The binder covers a strand of the target on which greasy and charged residues are mixed, together with a leucine-rich stretch near the N-terminus and a loop carrying a histidine and an aspartate. The target is a RusA family crossover junction endodeoxyribonuclease from Stenotrophomonas, and the chain shown may be one domain of it. RusA enzymes cut the four-way DNA junctions that form during recombination. Every structure and every outcome below is computed; none is measured.

The target sequence is: MRAQLGLALLDEPLRVRMTFTLPKPTSAPKRRVTLPSKLPDLSKLVRSTEDAITDAGLWRDDARVVECTASKRYPGEGAHALDAPGCVIEIERLLP

The binder is an antibody Fv, with a heavy chain (H:) and a light chain (L:), each numbered sequentially from its first residue. The starting design, which serves as the first template, is: VH: QVQLKQSGAELMKPGASVKISCKATGYSIIIYPMEWVKQRPGHGLEWIGEIDPRDGKTNYNEKFKGKATLTADTSSNTAYMQLSSLTSEDSAVYYCARVRLFITIHSPLRLLVFWGQGTSVTVSS VL: DIQLTQSPASLSASVGETVTITCRASGNIYNNLAWYQQKQGKSPQLLVYNARLRMDGVPSRFSGSGSGTQYSLKINSLQPEDFGNYYCQHSNGGPFTFGGGTKLELK

In the starting model, the third heavy-chain loop (CDR-H3) lies along the target strand. The backbones of H:I103 and H:L101 hydrogen-bond to the backbones of target I89 and I91, H:F102 rests on E90, and H:R100 forms a salt bridge with E90. The first heavy-chain loop (CDR-H1) reaches R93 through H:I31 and H:Y32, while H:R54 pairs with E12. On the light chain, L:Y49 holds H80, L:R52 pairs with D83, and L:L53 covers L82.

The first variant, H:F102N + H:I103V, changes two neighbors in the middle of CDR-H3. In the template, H:F102 lies against target E90, and H:I103 packs on I91 as well as making its backbone bond to I89. The variant is inferior by the score, by a large margin, so the template stays. The model finds no dependable placement for it, which leaves no new contacts to read. A likely reason is lost hydrophobic surface, since asparagine is small and polar and valine is shorter than isoleucine.

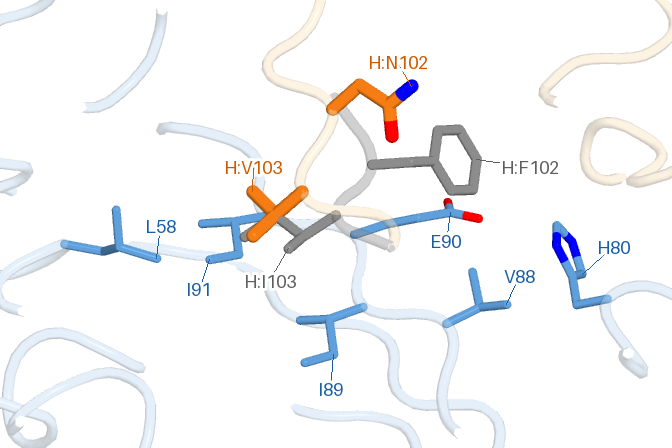
H:F102N and H:I103V, with the old side chains in gray, the new ones in orange and target residues L58, H80, V88, I89, E90 and I91 in blue. Each close-up shows one of several predicted models, with close polar atoms joined by dashes; the discussion ignores those that don't recur across predictions.

The next variant is H:Y32K + H:I105M. H:Y32, in CDR-H1, packs on target R93 and hydrogen-bonds to its backbone; H:I105, in CDR-H3, has no steady contact. The pair is predicted to be strongly harmful, and the template is kept. Again the binder has no reliable position on the target. Lysine puts a positive charge where tyrosine met the positively charged R93, so repulsion is a plausible cause, though the share of H:I105M is unknown.

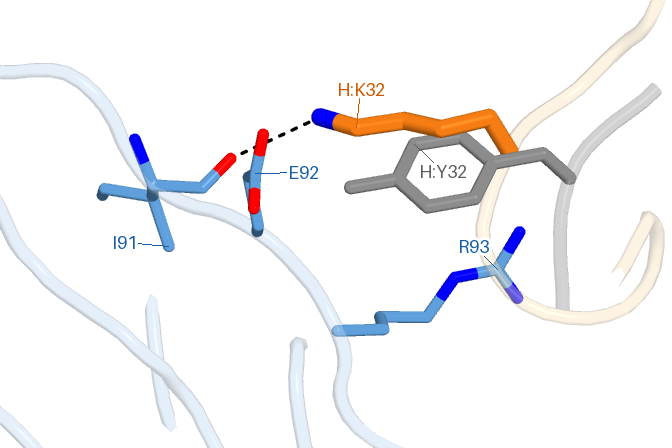
H:Y32K beside target residues I91, E92 and R93.

L:L53R is a single substitution in the second light-chain loop (CDR-L2), where the leucine packs on target L82. It is expected to hurt binding badly, and the template does not change. The modelled complex is too uncertain to show what the arginine touches. Because nothing else is altered, the loss belongs to this position: a charged side chain probably makes a poor partner for a leucine.

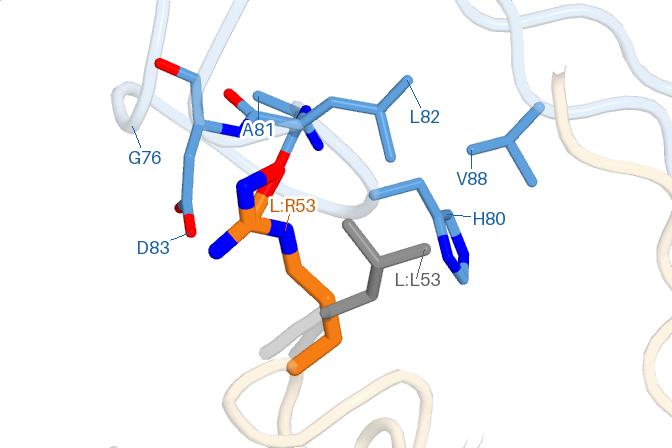
L:L53R, drawn with target residues G76, H80, A81, L82, D83 and V88.

H:F102W + L:R54Y enlarges one aromatic residue and introduces another. H:F102 sits against target E90, and L:R54, in CDR-L2, has no steady contact. This variant is predicted to bind far worse than the template, which therefore remains. No trustworthy set of contacts emerges. Tryptophan is still aromatic but is bulkier than phenylalanine, so crowding along the strand is possible; the contribution of L:R54Y cannot be separated.

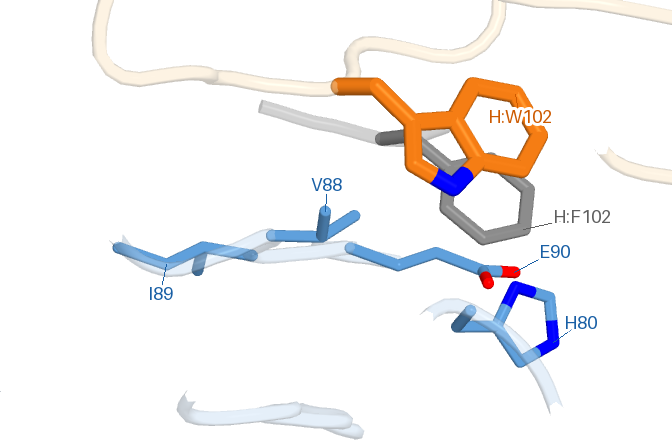
H:F102W near target residues H80, V88, I89 and E90.

H:L101D + H:H106V returns to CDR-H3. In the template, H:L101 makes a backbone-to-backbone bond with target I91, while H:H106 has no steady contact. The pair is predicted to diminish binding severely, and it is not carried forward. The model cannot settle the binder's position, so the fate of that bond is unknown. Aspartate replaces a greasy side chain with a charged one, which may disfavor this part of the loop, but the test does not isolate it from H:H106V.

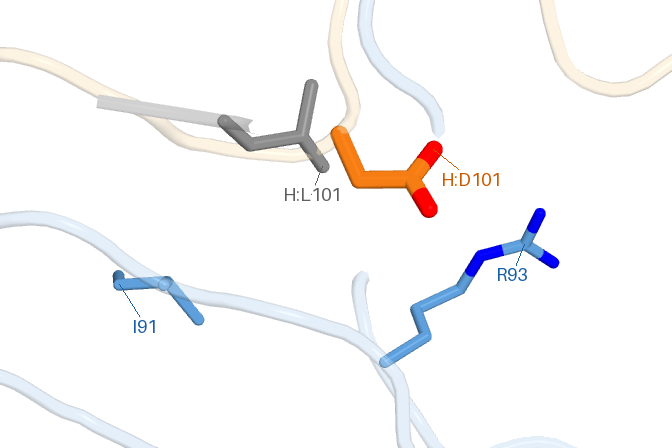
H:L101D, with target residues I91 and R93.

H:I31V + L:D56N makes two modest changes. The backbone of H:I31, in CDR-H1, hydrogen-bonds to target R93, and its side chain packs there too; L:D56, in CDR-L2, makes only slight contact with H80. The variant is plainly inferior by the score, though its placement can still be read, and the template stands. H:V31 keeps its packing on R93 but loses the backbone bond, and L:N56 has no steady contact. Valine's shorter side chain may hold this edge less well, with the loss of aspartate's charge as a second possible cause.

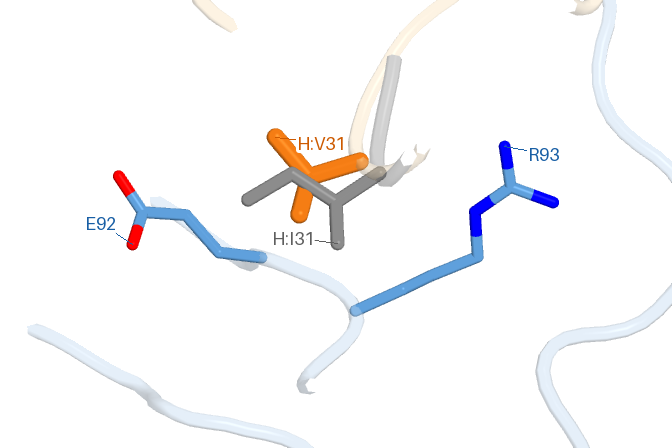
H:I31V near target residues E92 and R93, with the old binder laid onto the variant's pose.

H:F102W + L:L53E combines a CDR-H3 change with one in CDR-L2. The phenylalanine rests on target E90 and the leucine on L82. The result is predicted to be far worse than the template, which is retained. The model yields no firm contacts for either new residue. Glutamate, like the arginine tried at L:53, gives up a greasy contact for a charge, while the larger H:W102 may add strain of its own.

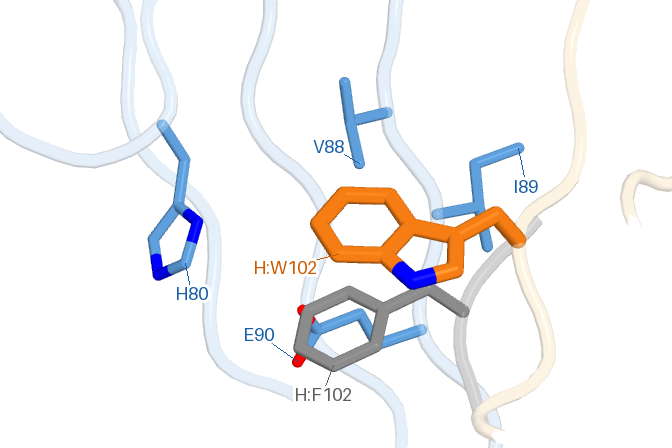
H:F102W, with target residues H80, V88, I89 and E90.

H:D52N is a single substitution in the second heavy-chain loop (CDR-H2), at a residue with no steady target contact. It is predicted to bind better by a plain margin and becomes the new template. H:N52 still touches nothing steadily, but its neighbors gain: H:Y32 now hydrogen-bonds to and packs on target E92, and H:R98 forms a salt bridge with E92. Removing a negative charge from a binder surface that faces several acidic residues may ease this arrangement, although the contacts do not show a direct route.

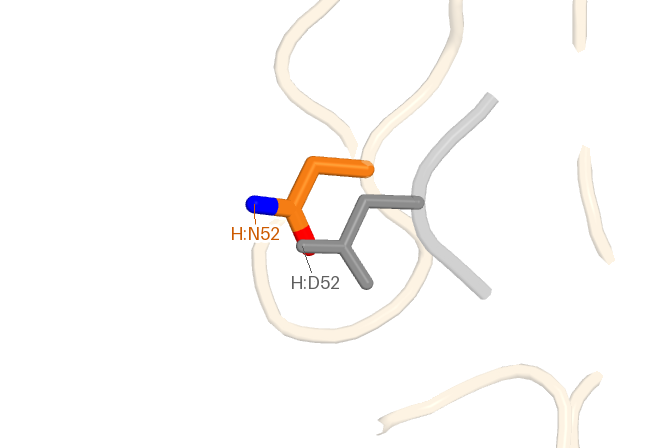
H:D52N, with no target residue close enough to be drawn.

On this template, L:Y49D + L:L53S alters two light-chain contacts. L:Y49, a framework residue, hydrogen-bonds to target H80 and packs on H80 and V88; L:L53 packs on L82. The variant is expected to hurt binding greatly, and H:D52N remains the template. No confident arrangement of the two chains on the target is found. Both substitutions trade larger side chains for small polar ones, so lost packing is the simplest explanation, with no way to divide the blame.

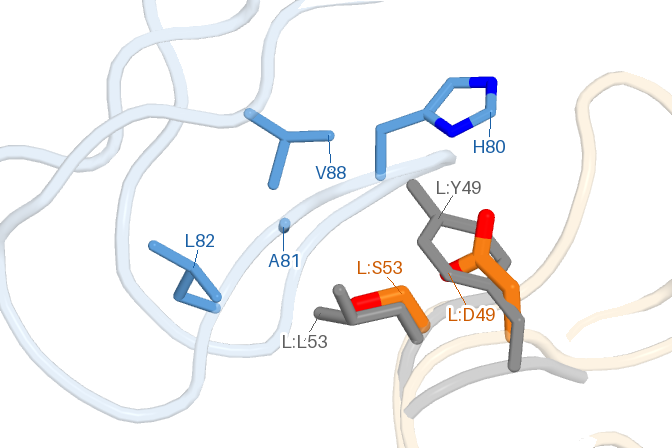
L:Y49D and L:L53S near target residues H80, A81, L82 and V88, with the variant laid onto the earlier design's pose.

H:I31L + H:I105H pairs a change of shape with a change of polarity. H:I31 packs on target R93 and L94 and keeps its backbone bond to R93; H:I105 makes slight contact with G86 and C87. The pair is superior by the score, again plainly, and both substitutions join H:D52N in the template. H:L31 now packs on E12, R93, L94 and L95 without losing the backbone bond. H:H105 only grazes C87, and H:R100 adds packing on E90. Leucine's different branching may suit this leucine-rich edge, but the gain belongs to the pair.

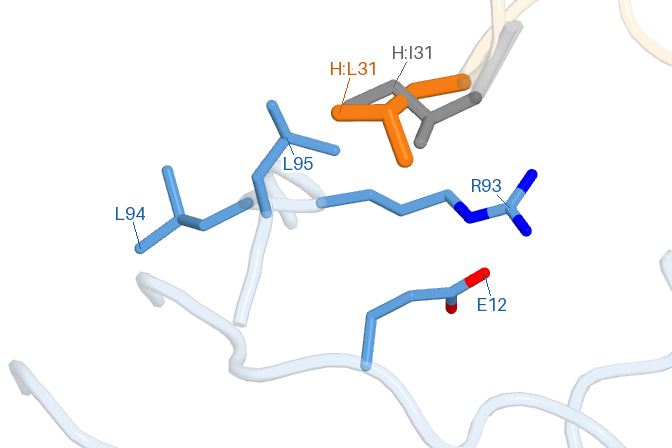
H:I31L among target residues E12, R93, L94 and L95.

H:R98H + H:I103W changes two CDR-H3 residues. H:R98 holds target E92 through a salt bridge; H:I103 packs on L58, I89 and I91 and bonds through its backbone to I89. The variant is predicted to bind far worse, so the template is unchanged. H:H98 has no steady contact, and H:W103 keeps the backbone bond but not the packing on I91. H:R100 gains a salt bridge with E92, yet H:Y32 loses its hydrogen bond there and H:L31 no longer packs on E12. Histidine carries a positive charge less reliably than arginine, and tryptophan is much bulkier than isoleucine; either could contribute.

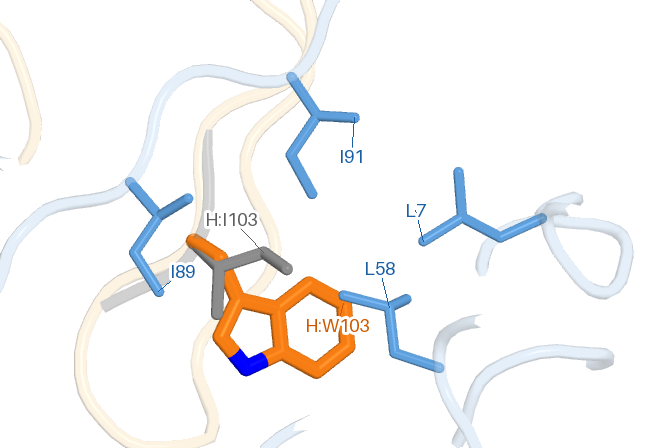
H:I103W, with target residues L7, L58, I89 and I91.

L:S91D is a lone substitution in the third light-chain loop (CDR-L3), where the serine has no steady contact. It is predicted to be harmless, about level with the template, and is not carried forward. L:D91 makes only slight contact with target L5. Elsewhere, H:I103 gains packing on I53 and H:P108 on L7, while H:R100 loses its packing on E90. A charge beside a leucine has little to pair with, which fits the lack of any clear effect.

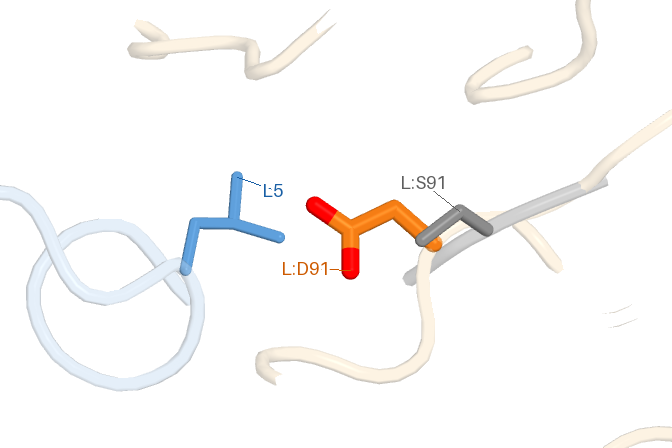
L:S91D and target residue L5.

H:L101G + H:S107G puts two glycines into CDR-H3. H:L101 packs on target L5 and R93 and bonds through its backbone to I91; H:S107 has no steady contact. The pair is predicted to diminish binding by a large margin, and the template holds. H:G101 keeps the backbone bond but loses the packing, and H:G107 makes slight contact with M1. H:H105 gains contacts with G86 and C87, but H:Y32 no longer packs on E92, nor H:L31 on L94. Glycine has no side chain to fill the leucine's place, and two of them may also loosen the loop.

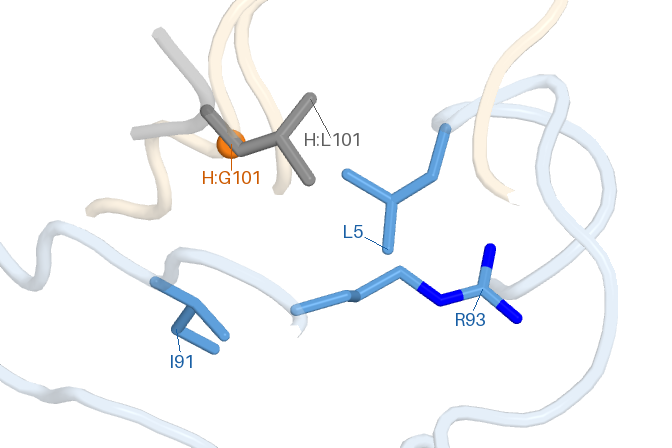
H:L101G near target residues L5, I91 and R93.

H:H106M + L:G94T changes two residues without steady contacts, one in CDR-H3 and one in CDR-L3. The variant is predicted to boost binding, a plain improvement, and becomes the template. H:M106 now packs on target A52 and I53, and H:I103 also reaches I53; L:T94 still has no steady contact. Methionine's greasy side chain suits these hydrophobic neighbors, which makes it the likelier source of the gain, though the pair was not split.

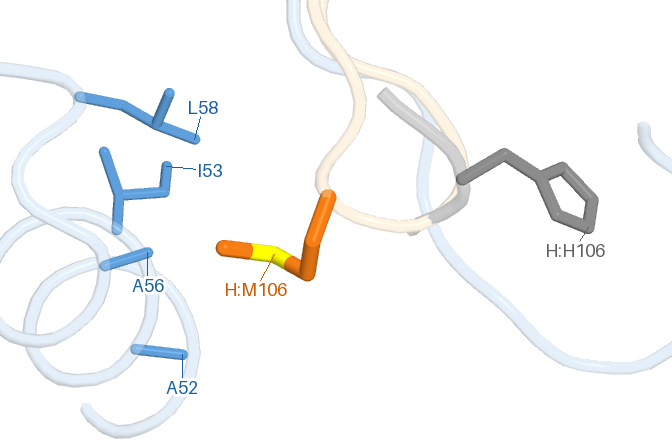
H:H106M near target residues A52, I53, A56 and L58, with the old binder laid onto the variant's pose.

H:R98T + L:Y49F touches both chains. H:R98 forms its salt bridge with target E92, and L:Y49 hydrogen-bonds to and packs on H80. By the score the variant is far inferior, and the template is retained. H:T98 has no steady contact, while L:F49 packs on H80 and V88 but cannot make the hydrogen bond. H:Y32 also loses its bond to E92, and H:L31 its packing on E12. Losing a charge pair and a hydroxyl group together is a reasonable explanation, but their separate costs are unknown.

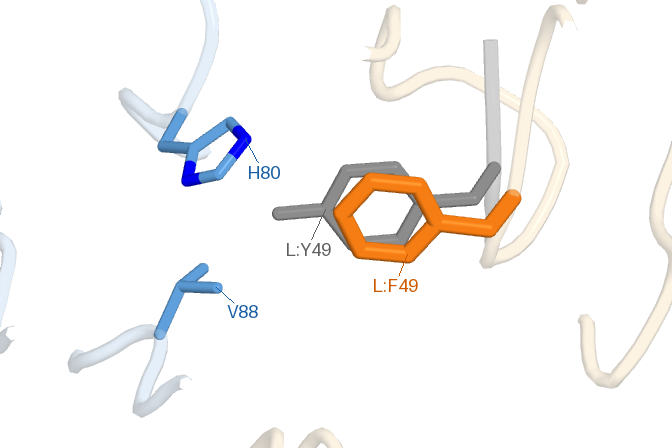
L:Y49F, with target residues H80 and V88.

The best design overall therefore carries H:D52N, H:I31L, H:I105H, H:H106M and L:G94T. It is predicted to be far better than the starting design, and its modelled interface is confident. Its sequence is: VH: QVQLKQSGAELMKPGASVKISCKATGYSIILYPMEWVKQRPGHGLEWIGEINPRDGKTNYNEKFKGKATLTADTSSNTAYMQLSSLTSEDSAVYYCARVRLFITHMSPLRLLVFWGQGTSVTVSS VL: DIQLTQSPASLSASVGETVTITCRASGNIYNNLAWYQQKQGKSPQLLVYNARLRMDGVPSRFSGSGSGTQYSLKINSLQPEDFGNYYCQHSNGTPFTFGGGTKLELK

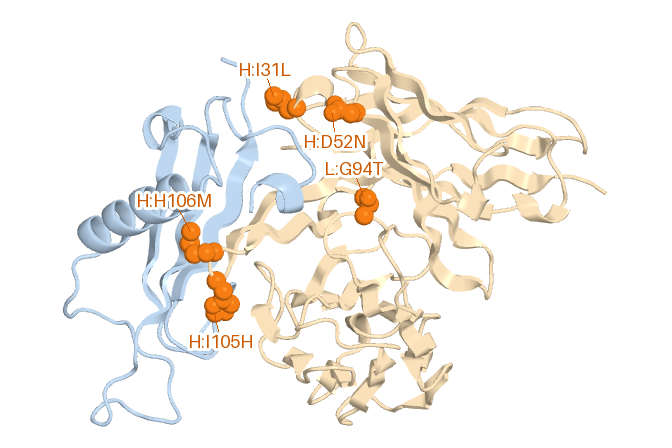
The whole complex, with the target in pale blue, the binder in pale orange and the side chains that differ from the start as orange spheres.

The predictions favor a binder whose CDR-H3 lies along the target strand, with H:L101 and H:I103 bonded through their backbones to I91 and I89. Their side chains matter as well: aspartate or glycine at H:101, and valine or tryptophan at H:103, appear only in variants that rank far worse. Phenylalanine is the safest choice at H:102, since pairs containing asparagine or tryptophan there also fail. At H:106, methionine is favored for the hydrophobic patch at A52 and I53.

The acidic residues call for positive partners. H:R98 meets E92, H:R100 meets E90 and H:R54 meets E12; only H:R98 was varied, and both pairs that remove its arginine rank far worse. Near R93, the predictions favor tyrosine at H:32 over lysine, and leucine at H:31 over isoleucine or valine, although each of these comparisons includes a second substitution. Asparagine at H:52 has firmer support, because it was tested alone.

On the light chain, L:53 should stay greasy against L82: arginine fails there by itself, and glutamate and serine fail in pairs. Tyrosine at L:49 offers H80 both packing and a hydrogen bond, and L:R52 provides a charge partner for D83. L:S91 tolerates aspartate without clear gain. Above all, the predictions advise against putting charges on the greasy contacts, shrinking or overfilling the middle of CDR-H3, or giving up the arginine that faces E92.